# Side-chain replacements in an antibody Fv against a cold-shock protein

A histidine sits on an exposed strand of the target, a cold-shock protein from Alphaproteobacteria, offering a ring that can both pack and hydrogen-bond. With a nearby tyrosine and phenylalanine it forms an aromatic patch, bordered by a short helix and charged loops.

Target sequence: MAMGTVKWFNPTKGYGFIKPDDGGPDVFVHISAVEKAGHDNLAEGARISYEPKSGRSGKVSAEDLRIE

Starting Fv: VH: QVQLVQSGAEVKKPGASVKVSCKGSGYNFPASTIHWVRQAPGQRLEWIGEIFPLMEYTKYNQKFKGRVTLTVDISASTAYMELSSLRSEDTAVYYCARIELRRGQDIWGQGTLVTVSS VL: DVVMTQSPLSLPVTPGEPASISCRSSQSLMQSNGKNGLNWYLQKPGQSPQLLIYGASNRASGVPDRFSGSGSGTDFTLKISRVEAEDVGVYYCMQDLHQRWTFGQGTKVEIK

A model of the two together, with the target as the first chain:
Amino acid sequence: MAMGTVKWFNPTKGYGFIKPDDGGPDVFVHISAVEKAGHDNLAEGARISYEPKSGRSGKVSAEDLRIE
Amino acid sequence: QVQLVQSGAEVKKPGASVKVSCKGSGYNFPASTIHWVRQAPGQRLEWIGEIFPLMEYTKYNQKFKGRVTLTVDISASTAYMELSSLRSEDTAVYYCARIELRRGQDIWGQGTLVTVSS
Amino acid sequence: DVVMTQSPLSLPVTPGEPASISCRSSQSLMQSNGKNGLNWYLQKPGQSPQLLIYGASNRASGVPDRFSGSGSGTDFTLKISRVEAEDVGVYYCMQDLHQRWTFGQGTKVEIK
């Protein structure tokens, strides 16, 4: 489980990025993960916990979101 | 004039693989999720998985885990579904779709019949 | 898996009459925000599926107002107030709650 701050999220385009607390690269978040957490948007600056998952291409996405 | 155009029908033998293409036009292909759904003759619709092209973000129905691979070629605005180790039960029409449930919008490809027979 | 069960499976109708289709899920589709992950699709003969209703009660773009959806939790209903000839086809409910979308068996609506 990791912590970060929502950098931006565009609900019309259906994705955004999280700035991780550990200073690593921004983490992609897809709207499907946001909807699974019971929300339809993420506010810029919101505190969020997530599980980082590496995909087939090695790109990392946020899953199992919890907004603080 | 948003549209999804799929590759043509395929006839395969058990144990083979099939790769169905889905070319999108008239919208921002890299930033729109493509879903794959199949329908065996006389059966209900069955969700296979989804891919968000820009990040190659995928989710799969675990029923197909290990047999299905979703990929994209962004420069060609084309999504692909590959299903391996084919069985007769995989005979179905395979659809790609851009489904945006939050906006009440969907666009479906025309479907691709895949027939698996010996 | 969330099992979706439709009733009836066959629905012959006379044009101009109402029609009603039930869908029941094996688990609640109500999310913590009060929204329901239940959608309705129509597949007309020889065509790809098309979205009719999303979020239990919202009509998709271009869908006539004779179609309405209702229900919450585990019990949902699609109503057609006055069936028209172009409404024939198979109607599916679908849940999108988690990573694994599942569809009902379908209800075949046809003119008698």
């Amino acid at each position: 489980m990791a912590m970060g701050t929502v950098k931006w999220f565009n609900p019309t385009k259906g994705y955004g990025f999280i700035k991780p607390d550990d200073g690593g690269p921004d983490v992609f978040v897809h709207i499907s993960a946001v909807e699974k957490a019971g929300h339809d948007n993420l506010a810029e600056g919101a505190r969020i916990s997530y599980e980082p998952k590496s995909g087939r291409s090695g790109k990392v996405s946020a899953e199992d979101l919890r907004i603080e | 004039q948003v549209q999804l155009v799929q590759s043509g029908a395929e006839v395969k033998k058990p144990g083979a693989s099939v790769k169905v293409s889905c070319k999108g036009s008239g919208y921002n292909f890299p930033a729109s999720t493509i879903h794959w759904v199949r329908q065996a003759p006389g059966q209900r619709l069955e969700w296979i998985g989804e891919i968000f092209p820009l990040m190659e973000y995928t989710k799969y129905n675990q029923k197909f885990k290990g047999r299905v691979t979703l990929t994209v070629d962004i420069s060609a605005s084309t999504a692909y579904m590959e299903l391996s180790s084919l069985r007769s039960e995989d005979t179905a029409v395979y659809y790609c779709a851009r489904i945006e449930l939050r906006r009440g919008q969907d666009i479906w490809g025309q479907g691709t019949l895949v027939t698996v027979s010996s | 898996d969330v099992v979706m069960t439709q009733s009836p499976l066959s629905l012959p109708v006379t044009p101009g009459e109402p029609a009603s289709i039930s869908c029941r899920s094996s688990q609640s589709l109500m999310q913590s925000n009060g929204k329901n992950g239940l959608n309705w699709y129509l597949q007309k003969p020889g065509q790809s599926p098309q979205l009719l209703i999303y979020g239990a009660s919202n009509r998709a773009s271009g869908v006539p107002d004779r179609f309405s959806g209702s229900g919450s939790g585990t019990d949902f209903t699609l109503k057609i107030s006055r069936v028209e000839a172009e409404d024939v086809g198979v109607y599916y409910c679908m849940q999108d709650l988690h990573q694994r979308w599942t569809f009902g068996q379908g209800t075949k609506v046809e003119i008698k």

Every structure here is computed, and each outcome is inferred from the predicted interface, not measured. HC and LC mark the binder's heavy and light chains, numbered sequentially along each chain rather than by an antibody scheme.

At the start, HC Thr33 hydrogen-bonds to that histidine, target His30, while HC Phe52, Met55 and Tyr57 cover the aromatic patch. CDR-H3 reaches target Pro11 and Thr12, and CDR-L1 meets target Glu35 and Asp40.

## HC F52R

With HC F52R, the predicted affinity for the target falls sharply from that of the starting design. HC Phe52, in CDR-H2, lies against target Tyr15, Phe28 and His30. With arginine there, the complex cannot be modelled reliably. A flexible, charged side chain is probably a poor substitute for a flat, nonpolar ring among these aromatics.

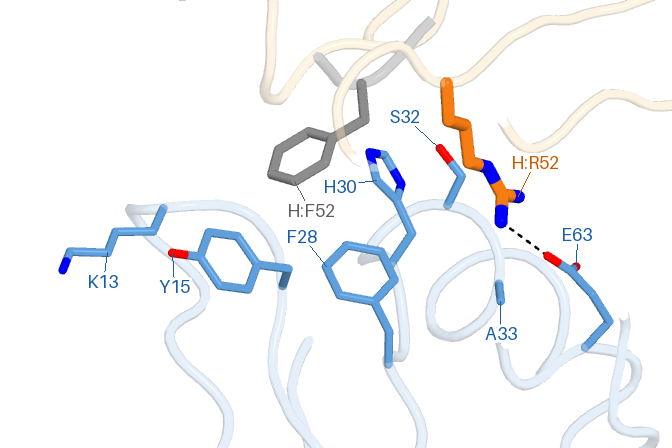
HC F52R, with the old side chain in gray, the new one in orange and target residues including Tyr15, Phe28 and His30 in blue. Only one of the repeated predictions is pictured each time, with dashes for its possible hydrogen bonds; the description keeps to bonds found in a majority of the models.

## HC F52V and HC Y57T

HC F52V and Y57T in the binder: likely a much poorer binder than the starting design. HC Tyr57, also in CDR-H2, rests on target Phe28, His30, Ser61 and Glu63 and hydrogen-bonds to target Ser32 and Glu63. The variant has no dependable binding geometry. Short, branched side chains presumably cannot cover what the two rings cover, though the loss cannot be divided between the replacements.

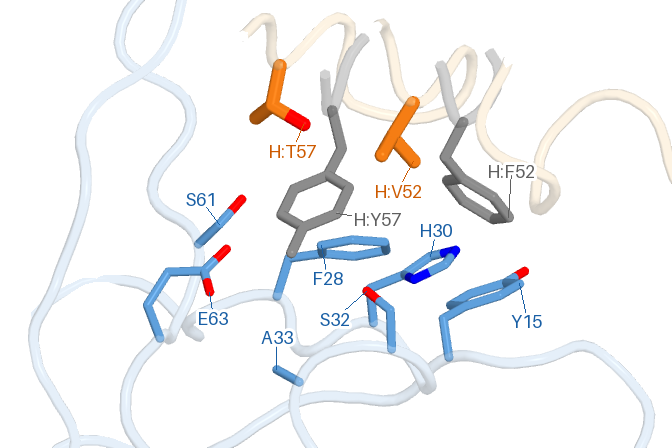
HC F52V and Y57T beside target Tyr15, Phe28, His30 and Glu63.

## HC Y57N

For the HC Y57N variant, the computed affinity declines steeply. HC Phe52 is intact this time, yet the Fv's placement is still uncertain. Asparagine can hydrogen-bond, but it likely lacks both the surface to cover target Phe28 and His30 and the length to reach target Glu63.

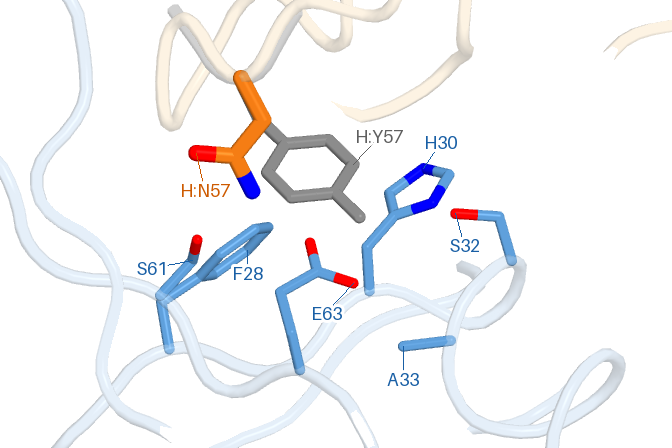
HC Y57N laid onto the earlier design's pose, with target Phe28, His30, Ser32 and Glu63.

## HC Y57H and HC R102E

Scored HC Y57H with R102E. Predicted verdict: a large loss. HC Arg102, in CDR-H3, hydrogen-bonds to the backbone of target Pro11 and leans on target Ile31. Glutamate reverses its charge, while histidine puts a smaller ring at HC 57. No trustworthy complex emerges, and either replacement could be responsible. The start remains the best design so far.

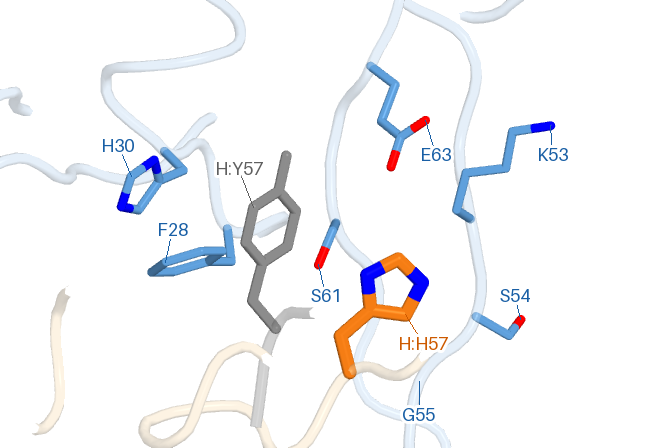
HC Y57H with target Phe28, His30, Ser61 and Glu63.

## HC E56T and LC Q31Y

Checked HC E56T with LC Q31Y in silico; it looks like a binder upgrade. In CDR-L1, LC Gln31 hydrogen-bonds to the backbone of target Glu35, whereas tyrosine spreads across target Glu35, Gly38, His39 and Asp40. HC 56, in CDR-H2, only grazes target Ser57 before and after. The broader tyrosine contact is a plausible explanation, but this pair does not isolate it.

Elsewhere, hydrogen bonds appear from HC Glu50 to target Ser32 and from LC Ser32 to target His39, and LC Asp96 comes near the like charge of target Glu35. HC Tyr57 stops packing against target Glu63, and HC Arg102 loses its bond to target Pro11. Both replacements are carried forward.

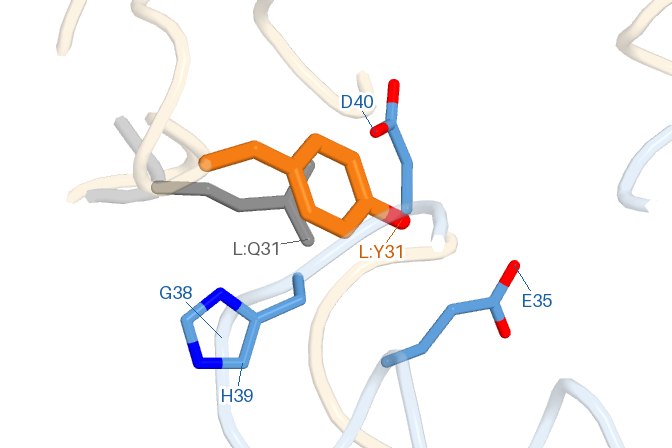
LC Q31Y, with the old binder laid onto the new pose, beside target Glu35, Gly38, His39 and Asp40.

## HC A31D

The HC A31D variant shows better predicted binding. HC Ala31, in CDR-H1, hardly reaches target Lys13 and Tyr15. Aspartate packs against both and forms a salt bridge with the lysine, so the gain probably comes from giving that positive charge a partner. A31D joins the best design so far.

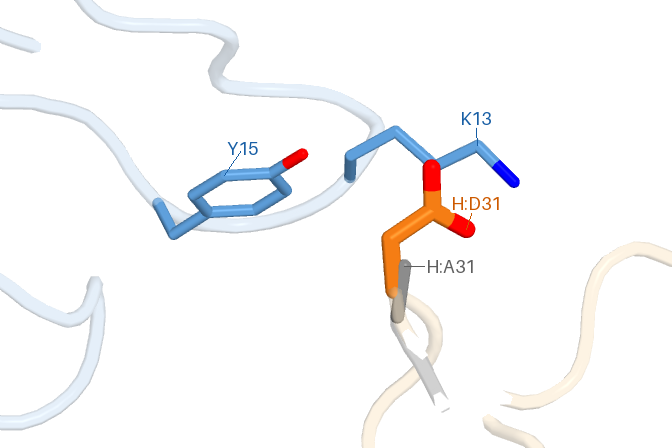
HC A31D next to target Lys13 and Tyr15.

## LC Y31F

With LC Y31F, the modelled affinity stays about where it was. Phenylalanine keeps the packing against target Glu35, His39 and Asp40, though not Gly38. In CDR-H3, HC Leu101 picks up target Ile31 as HC Arg102 leaves target Pro11. In this background the ring seems to matter more than its hydroxyl. Tyrosine is retained.

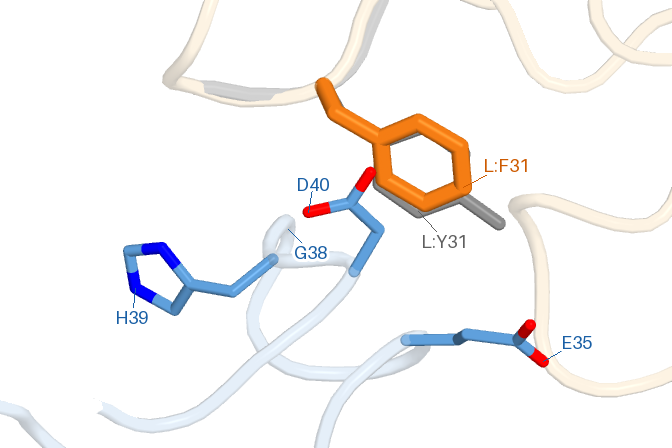
LC Y31F against target Glu35, Gly38, His39 and Asp40.

## LC L97F

LC L97F in the binder: likely a poorer binder than the best design so far. LC Leu97, in CDR-L3, brushes target Glu35, Lys36 and Gly38. Phenylalanine settles onto target Gly38, and HC Tyr57 regains its packing with target Glu63. These added contacts do not explain the decline; the rigid ring may simply fit this edge less well.

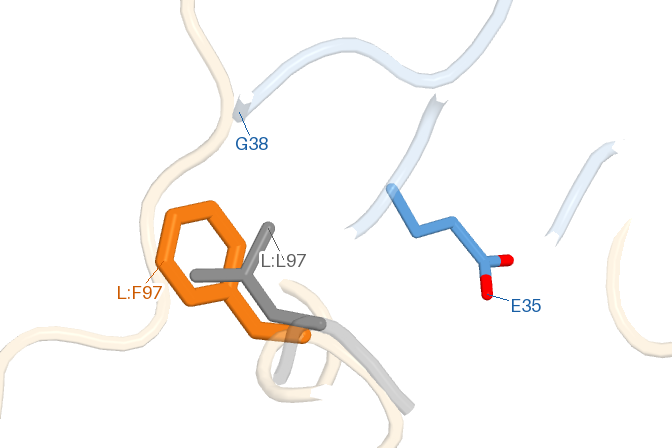
LC L97F near target Glu35 and Gly38.

## LC L97A

For the LC L97A variant, the expected affinity declines. Alanine keeps only a faint contact with target Glu35, and the hydrogen bond to target Ser32 passes from HC Glu50 to HC Tyr57. Since a larger and a smaller side chain both fare worse, leucine's size and shape appear to suit the position despite its light contact. It stays.

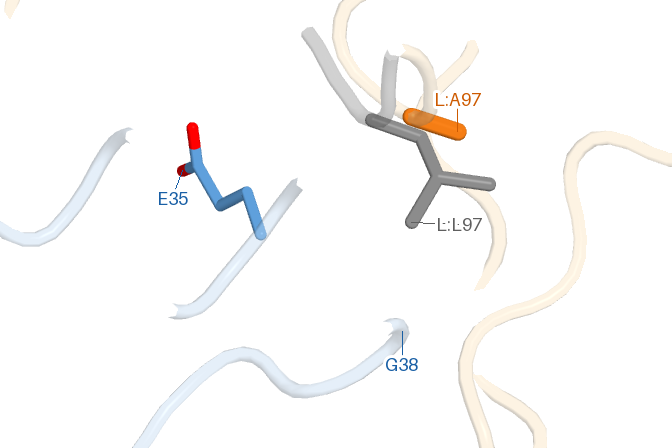
LC L97A near target Glu35 and Gly38.

## HC R102H

Scored HC R102H. Computed verdict: a heavy loss. In the best design so far, HC Arg102 lies against target Pro11 and forms a salt bridge with target Glu35. The histidine variant yields no convincing complex. Shorter and mostly uncharged at neutral pH, histidine is unlikely to sustain that bridge.

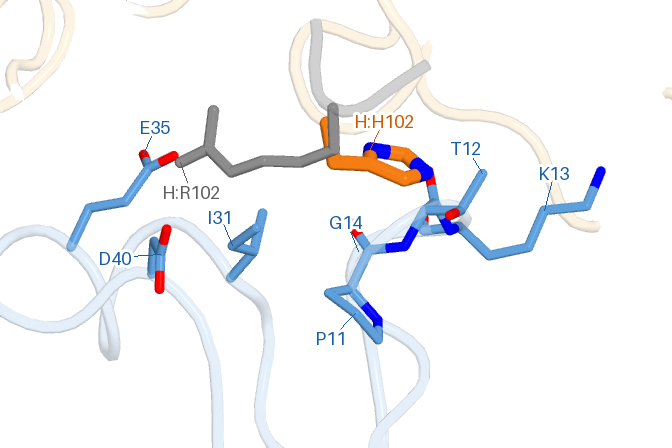
HC R102H laid onto the earlier design's pose, with target Pro11, Ile31, Glu35 and Asp40.

## HC R102Y

Checked HC R102Y in silico; it looks like a major downgrade. Tyrosine offers more surface than histidine, but the docking is again too uncertain to read contacts from. Together, the two variants suggest that a ring cannot stand in for arginine's reach and positive charge near target Glu35.

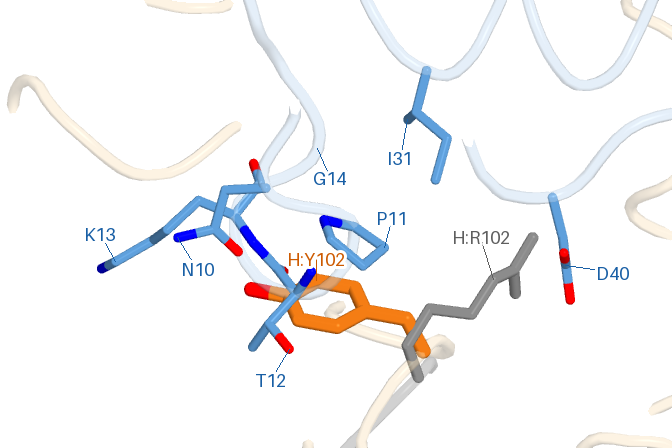
HC R102Y laid onto the earlier design's pose, with target Pro11, Thr12, Ile31 and Asp40.

## HC E50S

The HC E50S variant shows poorer predicted binding. HC Glu50, in CDR-H2, hydrogen-bonds to target Ser32 on the helix, while serine, apparently too short, makes no lasting contact. Packing is also lost between HC Asp31 and target Lys13, HC Arg102 and target Pro11, and LC Tyr31 and target His39. New contacts from HC Leu54 to target Tyr15 and HC Met55 to target Phe17 do not compensate. The glutamate may help position the whole Fv.

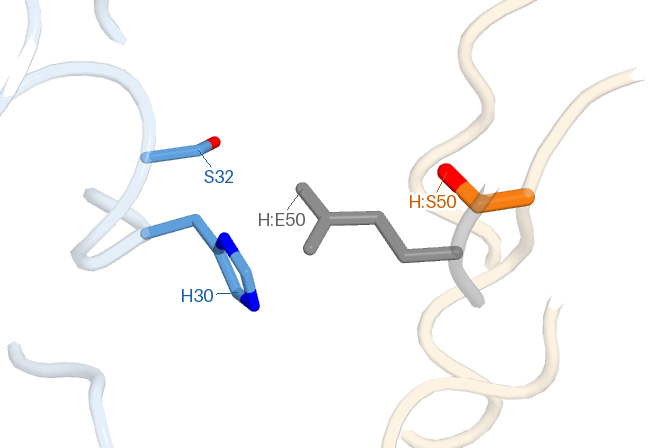
HC E50S with target His30 and Ser32.

## LC Y31Q and LC K35Y

With LC Y31Q and K35Y, the predicted affinity falls a long way. Restoring glutamine trades the ring's broad packing for hydrogen bonds to the backbone of target Glu35 and Lys36. Also in CDR-L1, LC Lys35 by now only skims target Asp40, and tyrosine there finds no stable partner.

The Fv moves: HC Asp31 loses its packing, the bond from HC Glu50 to target Ser32 breaks, and HC Lys59 approaches the like charge of target Lys36. Neither replacement can be blamed alone.

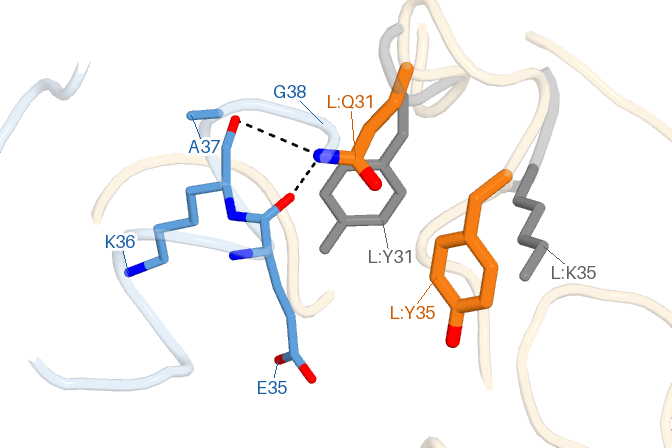
LC Y31Q and K35Y, with the old binder laid onto the new pose, beside target Glu35, Lys36, Ala37 and Gly38.

## LC K35L

LC K35L in the binder: likely far poorer than the best design so far. No reliable arrangement of the complex is found, which the slight contact between LC Lys35 and target Asp40 does not account for. The pair forms a salt bridge in the starting design, so a longer-range attraction may persist that leucine cannot supply.

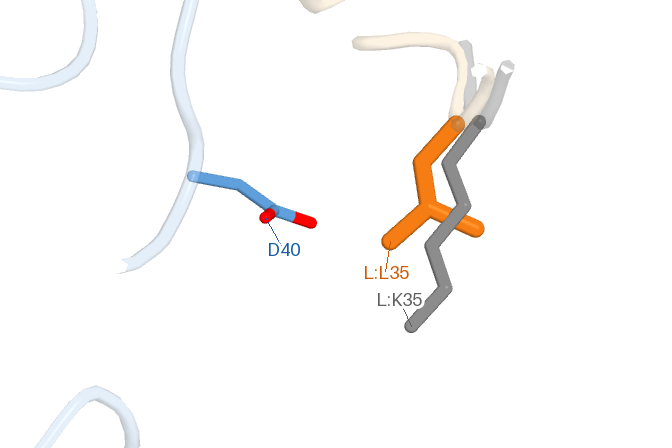
LC K35L laid onto the earlier design's pose, with target Asp40.

## HC Y57I

For the HC Y57I variant, the modelled affinity declines severely. Isoleucine still touches target Phe28 but gives up target His30, Ser61 and the hydrogen bond to Glu63. The Fv shifts, with HC Leu54 and Met55 reaching target Tyr15 and Phe17 while HC Asp31, Glu50 and Arg102 lose contacts. Hydrophobicity alone seems insufficient at a position that spans both aromatic and polar residues.

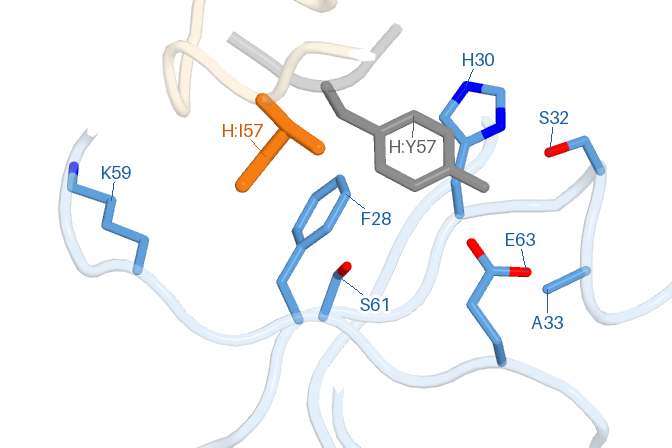
HC Y57I with target Phe28, His30, Ser61 and Glu63.

## LC R100P

Scored LC R100P. Predicted verdict: a gain. Neither arginine nor proline at this CDR-L3 position contacts the target consistently, so the effect looks indirect. The neighbouring LC Gln99 leaves target Lys36 and hydrogen-bonds to target Ser32. Proline may restrain the loop in a helpful shape, or removing the charge may matter. R100P is carried forward.

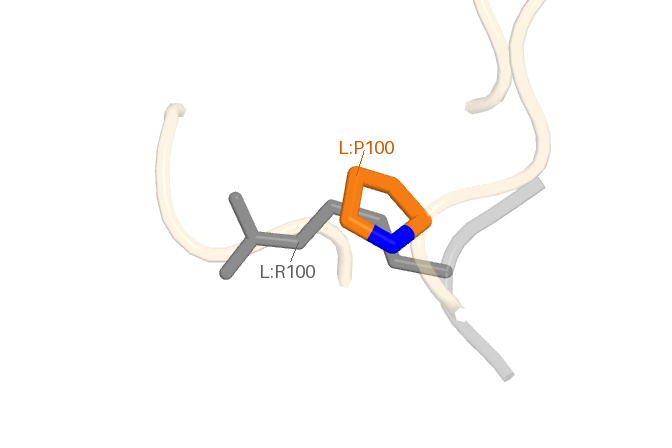
LC R100P, with no target residue close enough to be drawn.

## LC D96S

Checked LC D96S in silico; it looks like an upgrade. LC Asp96, in CDR-L3, holds a negative charge close to target Glu35. Serine makes only a glancing contact there, but presumably relieves the repulsion. Target Glu35 also gains a hydrogen bond from LC Tyr31 and packing from LC Leu97. D96S enters the best design so far.

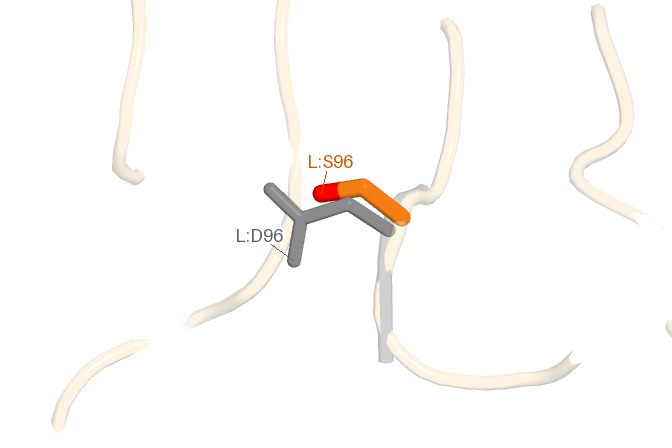
LC D96S, with no target residue near enough to appear.

## HC Y57F and LC Y31F

The variant with HC Y57F and LC Y31F shows much poorer computed binding. Both rings keep their packing, but removing the hydroxyls ends the hydrogen bonds from HC 57 to target Glu63 and from LC 31 to target Glu35. Target Ser32 also loses its bonds to HC Glu50 and LC Gln99, and LC Leu97 slips off target Glu35.

The earlier neutral result for LC Y31F points toward HC 57. However, LC Tyr31 lacks its hydrogen bond in that earlier background, so either hydroxyl could matter here. Both tyrosines stay.

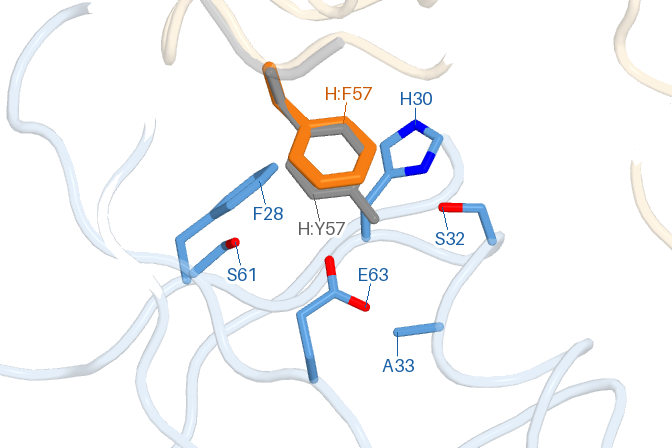
HC Y57F with target Phe28, His30, Ser32, Ser61 and Glu63.

## The best design overall

The top-ranked design carries HC A31D and E56T with LC Q31Y, D96S and R100P. It is predicted to bind far better than the start, and its interface is modelled with confidence.

Final Fv: VH: QVQLVQSGAEVKKPGASVKVSCKGSGYNFPDSTIHWVRQAPGQRLEWIGEIFPLMTYTKYNQKFKGRVTLTVDISASTAYMELSSLRSEDTAVYYCARIELRRGQDIWGQGTLVTVSS VL: DVVMTQSPLSLPVTPGEPASISCRSSQSLMYSNGKNGLNWYLQKPGQSPQLLIYGASNRASGVPDRFSGSGSGTDFTLKISRVEAEDVGVYYCMQSLHQPWTFGQGTKVEIK

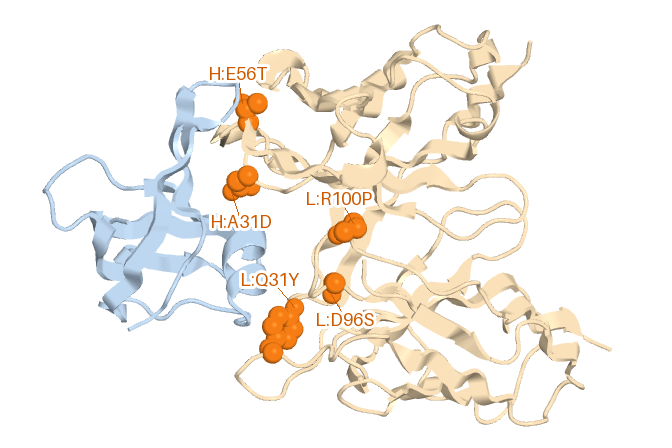
The whole final complex, with the target in pale blue, the binder in pale orange and the side chains that differ from the start as orange spheres.

## What this target wants from a binder

The predictions favor aromatic rings over target Tyr15, Phe28 and His30: phenylalanine at HC 52, and at HC 57 a tyrosine whose hydroxyl reaches target Glu63. They also favor a ring at LC 31, lying across target Glu35, His39 and Asp40, where tyrosine can add a hydrogen bond.

Around these rings, they favor complementary charge: aspartate at HC 31 for target Lys13, arginine at HC 102 for target Glu35, and lysine at LC 35 near target Asp40. Target Ser32 is best served by polar side chains long enough to reach it, as HC Glu50 and LC Gln99 are. In CDR-L3, the preferred residues are a neutral serine at LC 96, a mid-sized leucine at LC 97 and proline at LC 100.

The predictions argue against shrinking or charging the CDR-H2 rings, shortening HC Glu50, placing an acid beside target Glu35, and removing the positive charges that face target Glu35 and Asp40, even where the direct contact looks slight.